User: How does an antibody grip a surface where acidic and basic side chains crowd around an exposed tyrosine? The site belongs to a HigA family addiction module antidote protein from Chitinophagaceae.

Target: MKTANDITPTHIFHPGVVLGEEIEYRKLTRRSVAKDMGISATVLSEIISGRRNITTATAIKIESALGINALFFLNMQVRYEYYKAKEQMKKTAA

Starting antibody Fv: VH: EVQLLESGGGLVRPGGSLRLSCAASEFTLSKYPMVWVRQAPGKGLEWVSAIIRPSGRIYYADSVKSRFTISRDNSKNTLYLQMNSLRAEDTAVYYCARDYGYGDPDKQLWGRGTLVTVSS VL: QSVLTQPPSVSAAPGQKVAVSCSGSSSNIGKYSVSWYQQLPGTAPKLLIYDNSKRPSGIPDRFSGSKSGTSATLGITGLQTGDEADYYCGTYEKSLNTRVFGGGTRLTVL

A model of the two together, with the target as the first chain:
Amino acid sequence: MKTANDITPTHIFHPGVVLGEEIEYRKLTRRSVAKDMGISATVLSEIISGRRNITTATAIKIESALGINALFFLNMQVRYEYYKAKEQMKKTAA
Amino acid sequence: EVQLLESGGGLVRPGGSLRLSCAASEFTLSKYPMVWVRQAPGKGLEWVSAIIRPSGRIYYADSVKSRFTISRDNSKNTLYLQMNSLRAEDTAVYYCARDYGYGDPDKQLWGRGTLVTVSS
Amino acid sequence: QSVLTQPPSVSAAPGQKVAVSCSGSSSNIGKYSVSWYQQLPGTAPKLLIYDNSKRPSGIPDRFSGSKSGTSATLGITGLQTGDEADYYCGTYEKSLNTRVFGGGTRLTVL
Repeated sequence: MKTANDITPTHIFHPGVVLGEEIEYRKLTRRSVAKDMGISATVLSEIISGRRNITTATAIKIESALGINALFFLNMQVRYEYYKAKEQMKKTAA
Repeated sequence: EVQLLESGGGLVRPGGSLRLSCAASEFTLSKYPMVWVRQAPGKGLEWVSAIIRPSGRIYYADSVKSRFTISRDNSKNTLYLQMNSLRAEDTAVYYCARDYGYGDPDKQLWGRGTLVTVSS
Repeated sequence: QSVLTQPPSVSAAPGQKVAVSCSGSSSNIGKYSVSWYQQLPGTAPKLLIYDNSKRPSGIPDRFSGSKSGTSATLGITGLQTGDEADYYCGTYEKSLNTRVFGGGTRLTVL
């Protein structure tokens, strides 16, 4: 039985996925974006792959590099963590 | 065949509205970044709007922001551009396009365009 | 006006060569990859060059791209009458946080 509380977005994306697609759509390289952000290309790749979360400092660096409001990525990070945590709690419920 | 076909262009008065459609054949439209590009008569190209994948993030040129809305209907495999509060400077051929990626530049695909004329 | 400056027109005879320039700045061409588009009369544009110098499949090697500093160049050799078209450069503009086209160059093959 489905209720309004059970409606989950079709895909819950780590914000790094969105960052990777922004870079590709704009025809930028990861190297050039990392340079604009003041971080290593390795750190940027970890963010894009979802292995590293986006912090407030990182979100501000993304805003500086790409002109996307930092709160967009921070809100997406929080939403991602919320749905992942809720999904995990459902799996461990007895 | 793999193609894009725009429709919905025409003559409209200033302040009017028009909805452009872009039907995709033989590929799933939602798997690609999709763009609208326009070209005023005798002028150059301008990026108008885009919807990217998988996030669905949307872009608008400043000249059309708040007046134009890009959207997609996956069940009909069709991209839309809703154009409100039209102005004479919006007169152009509007192209729908599937954008390329560095991994597959051959994926770029353009429709034939549809003419929008805004005049009194 | 366009942030990327192209000459309005260029011309050369069949069999000759021509260069189409695209002048930008450190906020665009100086930092980011350049693409080129060909628009034949009455048709949609198509991608001709990407990532400064690479060609999609089906684009002959007589089309070439390069950049130096804040300028990019499209080179066309062995000109054919079928090359008569408008050519647009494109890149990312940091100050606008968006992709931009140059103003376009009309190639006439005389």

Advisor: It has to cover nonpolar surface while finding partners for the charges it takes out of water. All structures and binding outcomes here come from computed models of the complex, not from measurement. H: and L: mark the antibody's heavy and light chains, each numbered sequentially, and unprefixed residues are the target's.

At the start, CDR-H2 lies against Glu21, Glu22 and Tyr25, CDR-H3 meets Lys27, and the light chain reaches Arg26, Leu28 and Asp36.

User: Tighter or looser binding after H:Arg57 to Ala, H:Tyr59 to Phe and H:Tyr100 to Lys?

Advisor: Much looser, by prediction. The mutations remove H:Arg57's salt bridge to Glu22 and the H:Tyr59 hydroxyl that bonds to Glu22 and Arg26, and put a positive charge where H:Tyr100 rests on Lys27. Any could hurt, but the variant has no reliable modelled placement to examine.

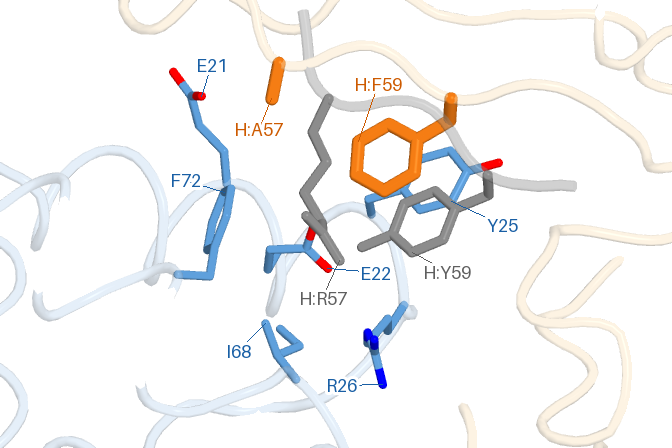
H:Tyr59 to Phe and H:Arg57 to Ala near Glu22, Tyr25 and Arg26, with old side chains gray, new ones orange and target residues blue. Here and below, any dashes link polar atoms that lie close in one sampled model; the discussion ignores those that don't recur across predictions.

User: Does H:Ile52 to Arg sacrifice binding strength?

Advisor: No, predicted strength improves. This CDR-H2 arginine keeps isoleucine's contacts with Glu21 and Tyr25 and adds a salt bridge to Glu24, plausibly because its long stem can pack while its tip pairs with the acid. The antibody also shifts, bringing H:Tyr102 against Arg30. This becomes the best design so far.

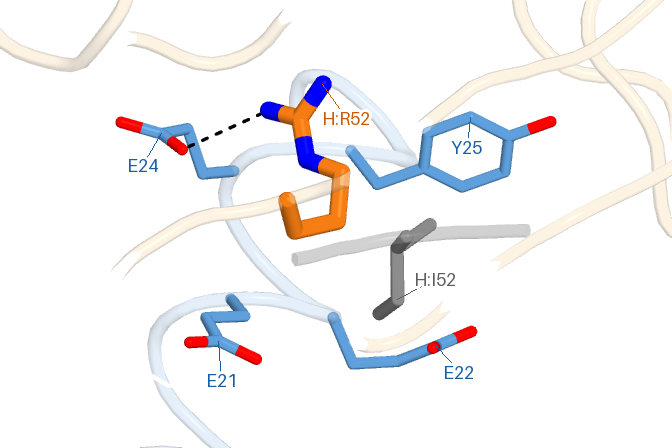
H:Ile52 to Arg beside Glu21, Glu24 and Tyr25.

User: What would you expect from H:Arg53 to Ser, H:Ser55 to Arg and H:Asp99 to Glu?

Advisor: I would expect much weaker binding. Salt bridges from H:Arg53 to Glu24 and H:Asp99 to Lys27 disappear, as do H:Ser55's hydrogen bonds to Glu21. The antibody moves, and the new arginine only grazes Val18. These losses come together, so none can be singled out.

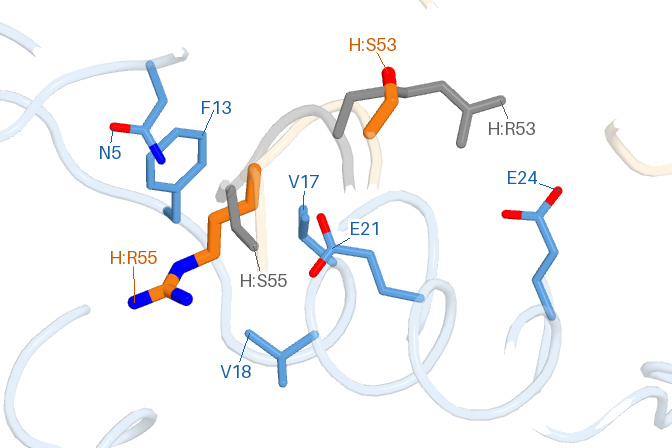
H:Ser55 to Arg and H:Arg53 to Ser near Val18, Glu21 and Glu24.

User: Tighter or looser after H:Arg53 to Thr alone?

Advisor: Neither, really, in the prediction, so arginine stays. Threonine gives up the Glu24 salt bridge and only brushes Glu21. That bridge seems dispensable, perhaps because H:Arg52 also pairs with Glu24.

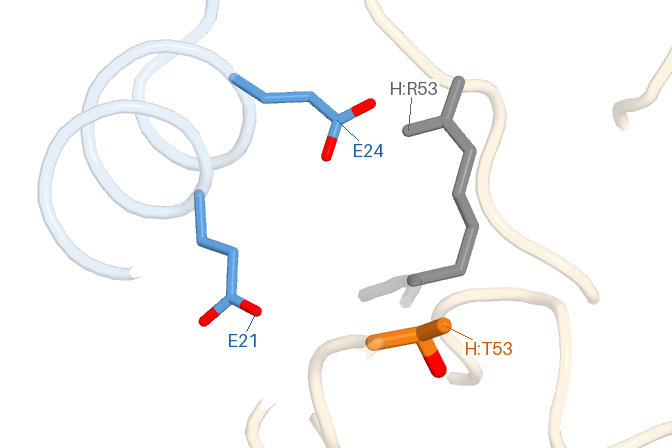
H:Arg53 to Thr with Glu21 and Glu24.

User: Do H:Pro33 to His and H:Tyr102 to Phe sacrifice strength?

Advisor: Yes, a great deal of predicted strength. H:Pro33 in CDR-H1 scarcely reaches Glu24, while H:Tyr102 in CDR-H3 lies against Glu24, Thr29 and Arg30 and bonds to Arg30's backbone. Phenylalanine lacks the hydroxyl for that bond, and histidine may disturb its loop, but no trustworthy arrangement emerges to settle the cause.

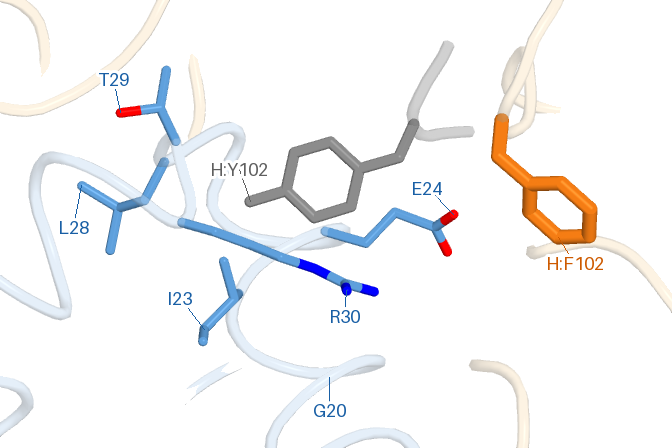
H:Tyr102 to Phe, overlaid on the earlier design's pose, near Glu24, Thr29 and Arg30.

User: What should H:Tyr59 to Trp do to binding, if anything?

Advisor: Weaken it, the model suggests. Tyrosine hydrogen-bonds to Glu22 and nestles against both Glu22 and Tyr25, whereas tryptophan barely meets Tyr25. The larger ring probably fits poorly: the antibody shifts, and H:Arg52 trades Glu24 for Glu22, ending up near the like charge of Arg26.

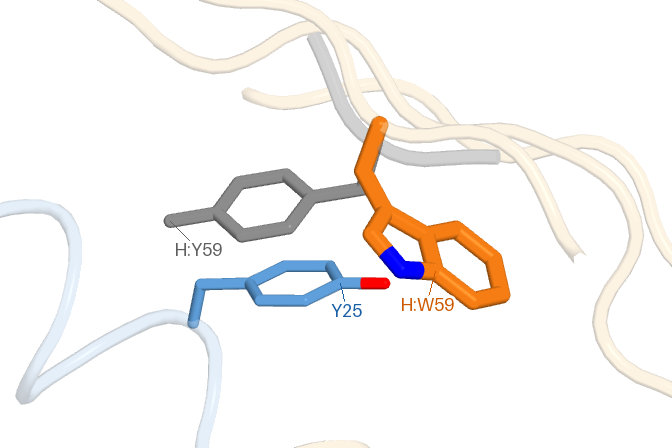
H:Tyr59 to Trp beside Tyr25, with the old binder overlaid on the new pose.

User: Tighter or looser after H:Asp99 to Tyr?

Advisor: Far looser, as modelled. A small CDR-H3 acid that pairs with Lys27 becomes a bulky neutral ring. Lost charge pairing or crowding could be responsible, though the variant cannot be placed with enough confidence to tell.

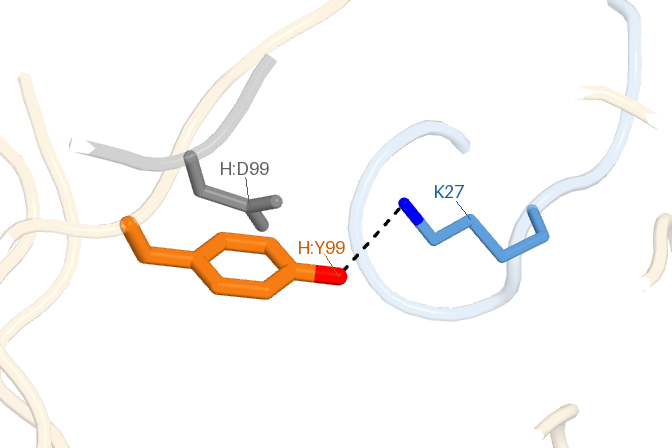
H:Asp99 to Tyr with Lys27.

User: Is strength sacrificed by H:Arg53 to Gln, H:Tyr102 to Asp and L:Tyr92 to Phe?

Advisor: Yes, computed strength falls. H:Gln53 loses the Glu24 salt bridge, and H:Asp102 touches Lys27 in place of Glu24, Thr29 and Arg30. In CDR-L3, L:Phe92 keeps the contacts with Tyr25 and Arg26. H:Arg57 also loses its bridge to Glu22, so part of the cost may be indirect.

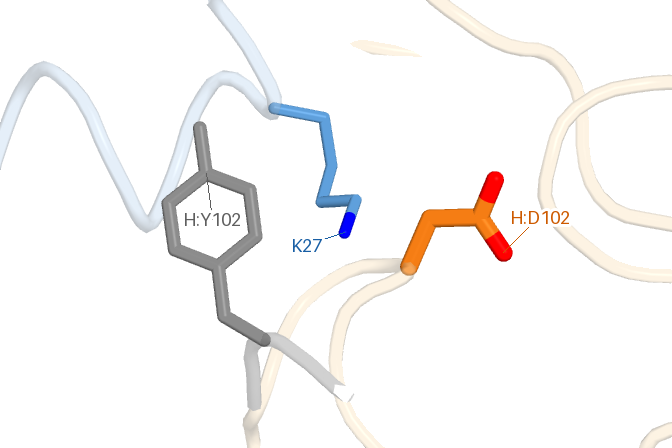
H:Tyr102 to Asp beside Lys27, with the old binder overlaid on the new pose.

User: What would you expect H:Arg53 to Gly to do?

Advisor: I would expect it to weaken binding. The Glu24 bridge goes, but threonine loses that too without penalty. More likely, glycine's flexibility unsettles CDR-H2: the antibody shifts, and the salt bridge from H:Arg57 to Glu22 breaks.

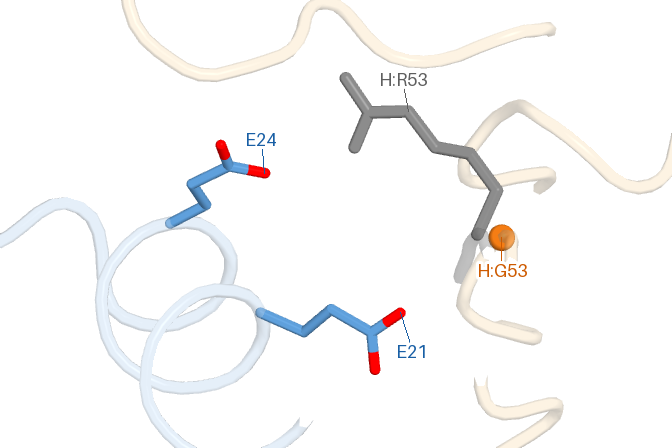
H:Arg53 to Gly with Glu21 and Glu24.

User: Tighter or looser after H:Pro54 to Arg and L:Ser33 to Tyr?

Advisor: Tighter, by prediction. H:Arg54 keeps proline's contact with Val17, gives up Phe13 and bonds to Glu21 through its backbone, which now has the NH that proline lacks. In CDR-L1, L:Tyr33 loses serine's side-chain bond to Lys27 but keeps the backbone pairing and reaches Thr29. Either mutation could supply the gain, and both are carried forward.

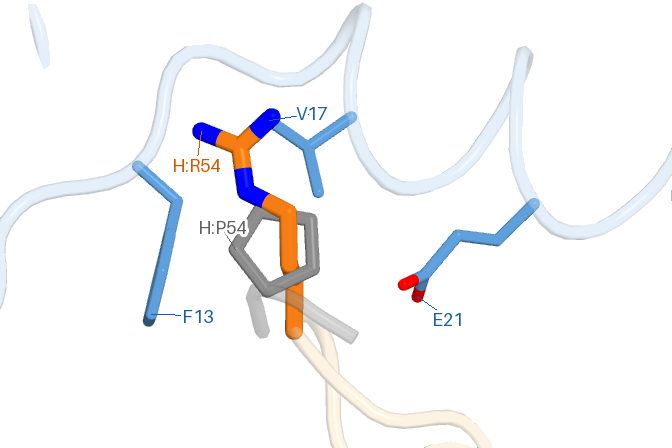
H:Pro54 to Arg near Phe13, Val17 and Glu21.

User: Do H:Arg54 to His, H:Tyr59 to Val and H:Tyr100 to Ile cost strength?

Advisor: Yes, modelled binding weakens. H:His54 retains the backbone bond to Glu21, but H:Val59 touches only Tyr25, leaving Glu22, and H:Ile100 has no lasting hold on Lys27. Shortening the two aromatic side chains is a plausible cause, though this trial does not isolate it.

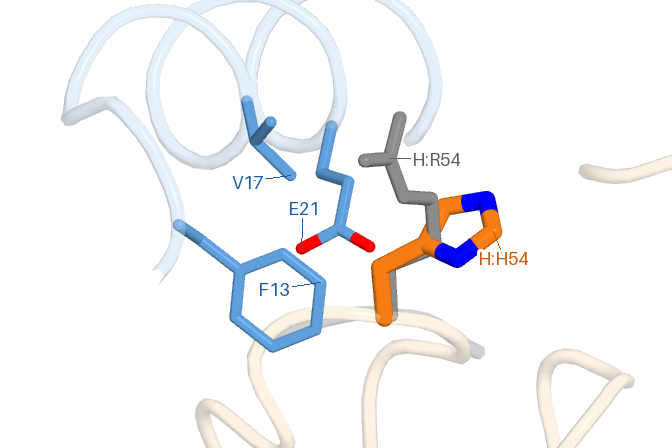
H:Arg54 to His near Phe13, Val17 and Glu21.

User: What should come of H:Ile58 to Thr, H:Tyr102 to Ala and L:Tyr32 to His?

Advisor: Stronger binding, the model suggests. L:His32 stays against Leu28 and replaces packing on Arg26 with a hydrogen bond to its backbone. H:Ala102 sheds the tyrosine side chain's contacts yet keeps its own backbone bond to Glu24, so the ring appears unnecessary here. Neither H:Ile58 nor H:Thr58 steadily touches the target. The credit cannot be divided, and all three join the best design so far.

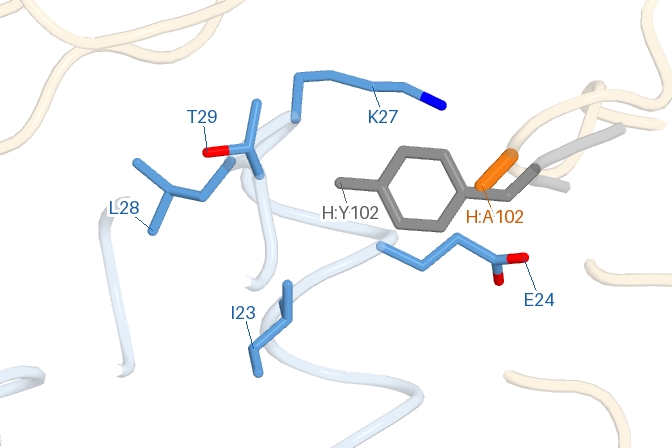
H:Tyr102 to Ala near Ile23, Glu24 and Leu28.

User: Tighter or looser after H:Arg53 to Leu, H:Ser55 to Leu and H:Arg57 to Val?

Advisor: Much looser, as computed. H:Leu55 finds Val18, Glu22, Ile68 and Phe72 but forfeits serine's bonds to Glu21. H:Val57 loses the Glu22 bridge, and H:Leu53, like the arginine by now, only skims Glu21. The antibody shifts, and H:Arg52 leaves Glu24. Added nonpolar contact apparently cannot replace polar partners for these acids.

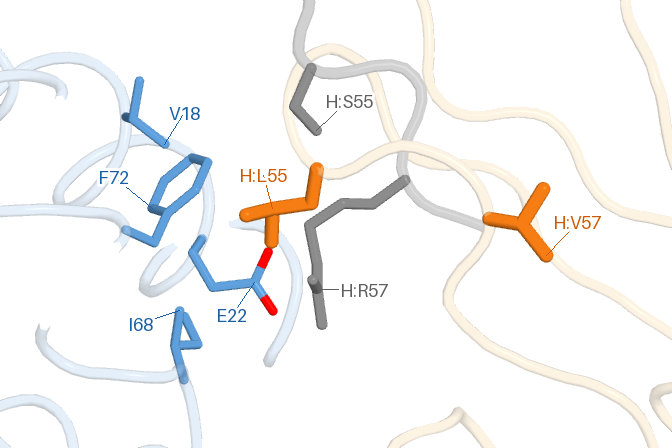
H:Ser55 to Leu and H:Arg57 to Val near Val18, Glu22, Ile68 and Phe72, with the old binder overlaid on the new pose.

User: Does H:Tyr100 to Phe sacrifice strength?

Advisor: No, predicted strength is preserved. The ring still rests on Lys27, although the backbone hydrogen bond is lost, suggesting that packing matters more than the hydroxyl. With no gain, tyrosine stays.

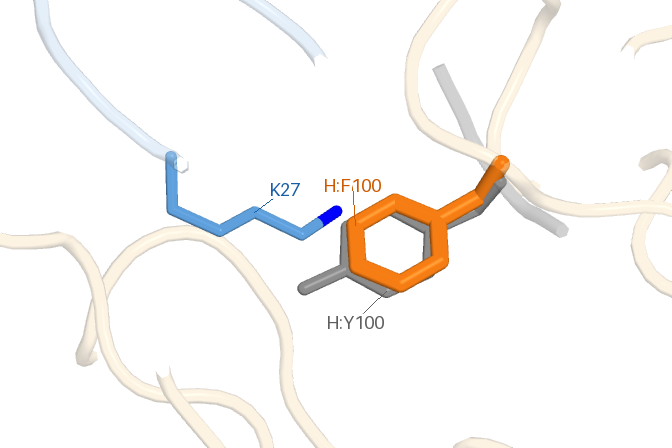
H:Tyr100 to Phe beside Lys27.

User: What would you expect L:Tyr33 to Phe to do?

Advisor: Probably nothing, going by the model. Phenylalanine keeps the backbone pairing with Lys27 and the contacts with Lys27 and Thr29, and also touches Leu28. This hydroxyl too seems optional, and the design is unchanged.

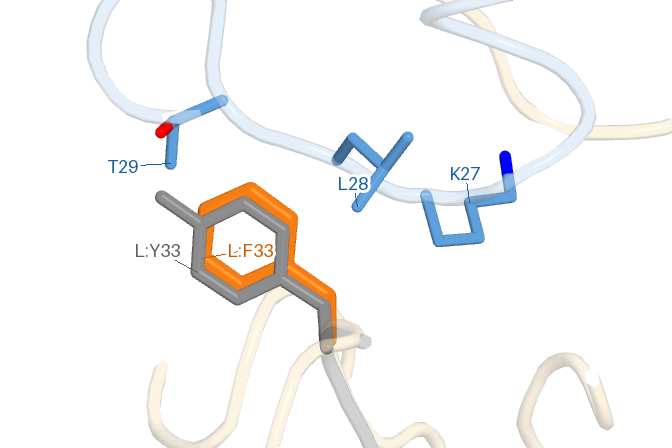
L:Tyr33 to Phe with Lys27, Leu28 and Thr29.

User: Tighter or looser after H:Arg52 to Leu and L:Arg99 to Tyr?

Advisor: Neither, really, by prediction, so the pair is not kept. H:Leu52 covers Glu21, Glu22 and Tyr25 but cannot bridge to Glu24; H:Arg53 takes up that bridge, which may compensate. In CDR-L3, L:Tyr99 gives up Tyr25 and lies against Lys27, removing a close approach of positive charges. Gains and losses may cancel.

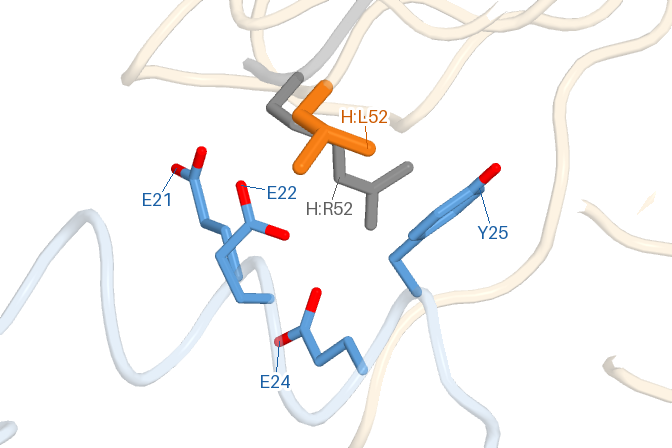
H:Arg52 to Leu near Glu21, Glu22, Glu24 and Tyr25.

User: Do H:Arg57 to Tyr and H:Tyr59 to Phe sacrifice strength?

Advisor: Yes, predicted strength drops. H:Tyr57 meets Phe72 and H:Phe59 stays on Tyr25, but the salt bridge and hydrogen bond these positions made to Glu22 are gone. H:Arg52 switches from Glu24 to Glu22, apparently without making up the loss.

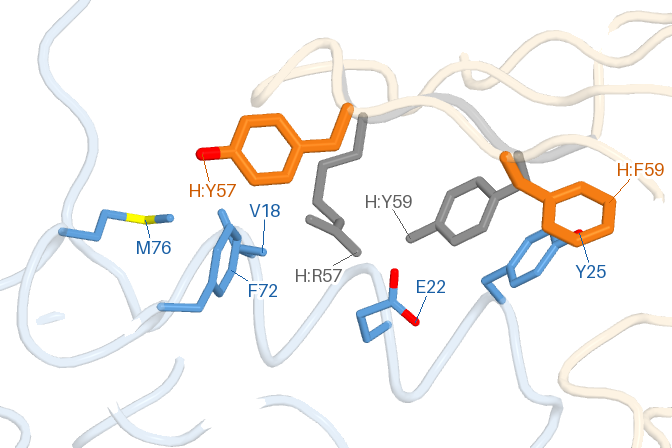
H:Arg57 to Tyr and H:Tyr59 to Phe near Glu22, Tyr25 and Phe72.

User: Which design comes out best overall?

Advisor: The one combining H:Ile52 to Arg, H:Pro54 to Arg, H:Ile58 to Thr, H:Tyr102 to Ala, L:Tyr32 to His and L:Ser33 to Tyr. It is predicted to bind far better than the start, with a confidently modelled interface.

Final design: VH: EVQLLESGGGLVRPGGSLRLSCAASEFTLSKYPMVWVRQAPGKGLEWVSAIRRRSGRTYYADSVKSRFTISRDNSKNTLYLQMNSLRAEDTAVYYCARDYGAGDPDKQLWGRGTLVTVSS VL: QSVLTQPPSVSAAPGQKVAVSCSGSSSNIGKHYVSWYQQLPGTAPKLLIYDNSKRPSGIPDRFSGSKSGTSATLGITGLQTGDEADYYCGTYEKSLNTRVFGGGTRLTVL

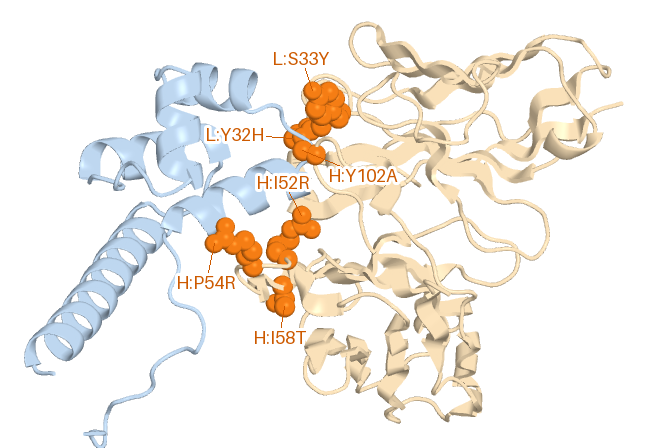
The whole final complex, with the target pale blue, the binder pale orange and side chains that differ from the start as orange spheres.

User: What does this target want from a binder?

Advisor: The predictions favor polar partners in CDR-H2 for the three helical glutamates. Glu21 takes hydrogen bonds from small H:Ser55 and the backbone of H:Arg54, Glu22 pairs with H:Arg57 and the H:Tyr59 hydroxyl, and Glu24 takes an arginine, here H:Arg52. Tyr25 is enclosed by H:Ala50, H:Arg52, H:Tyr59, L:Tyr92 and L:Arg99.

Around Lys27 they favor aromatic rings, at H:Tyr100 and L:Tyr33, either of which can lose its hydroxyl. L:His32 and L:Tyr33 bond to the target's backbone, L:Lys31 pairs with Asp36, and H:Ala102 suffices for a backbone bond to Glu24.

They disfavor glycine in place of H:Arg53, tryptophan for H:Tyr59, and tyrosine for H:Asp99, even though that aspartate has no steady contact in the final model. On the less direct evidence of combined mutations, they also disfavor trading the polar partners of Glu21 and Glu22 for nonpolar contact.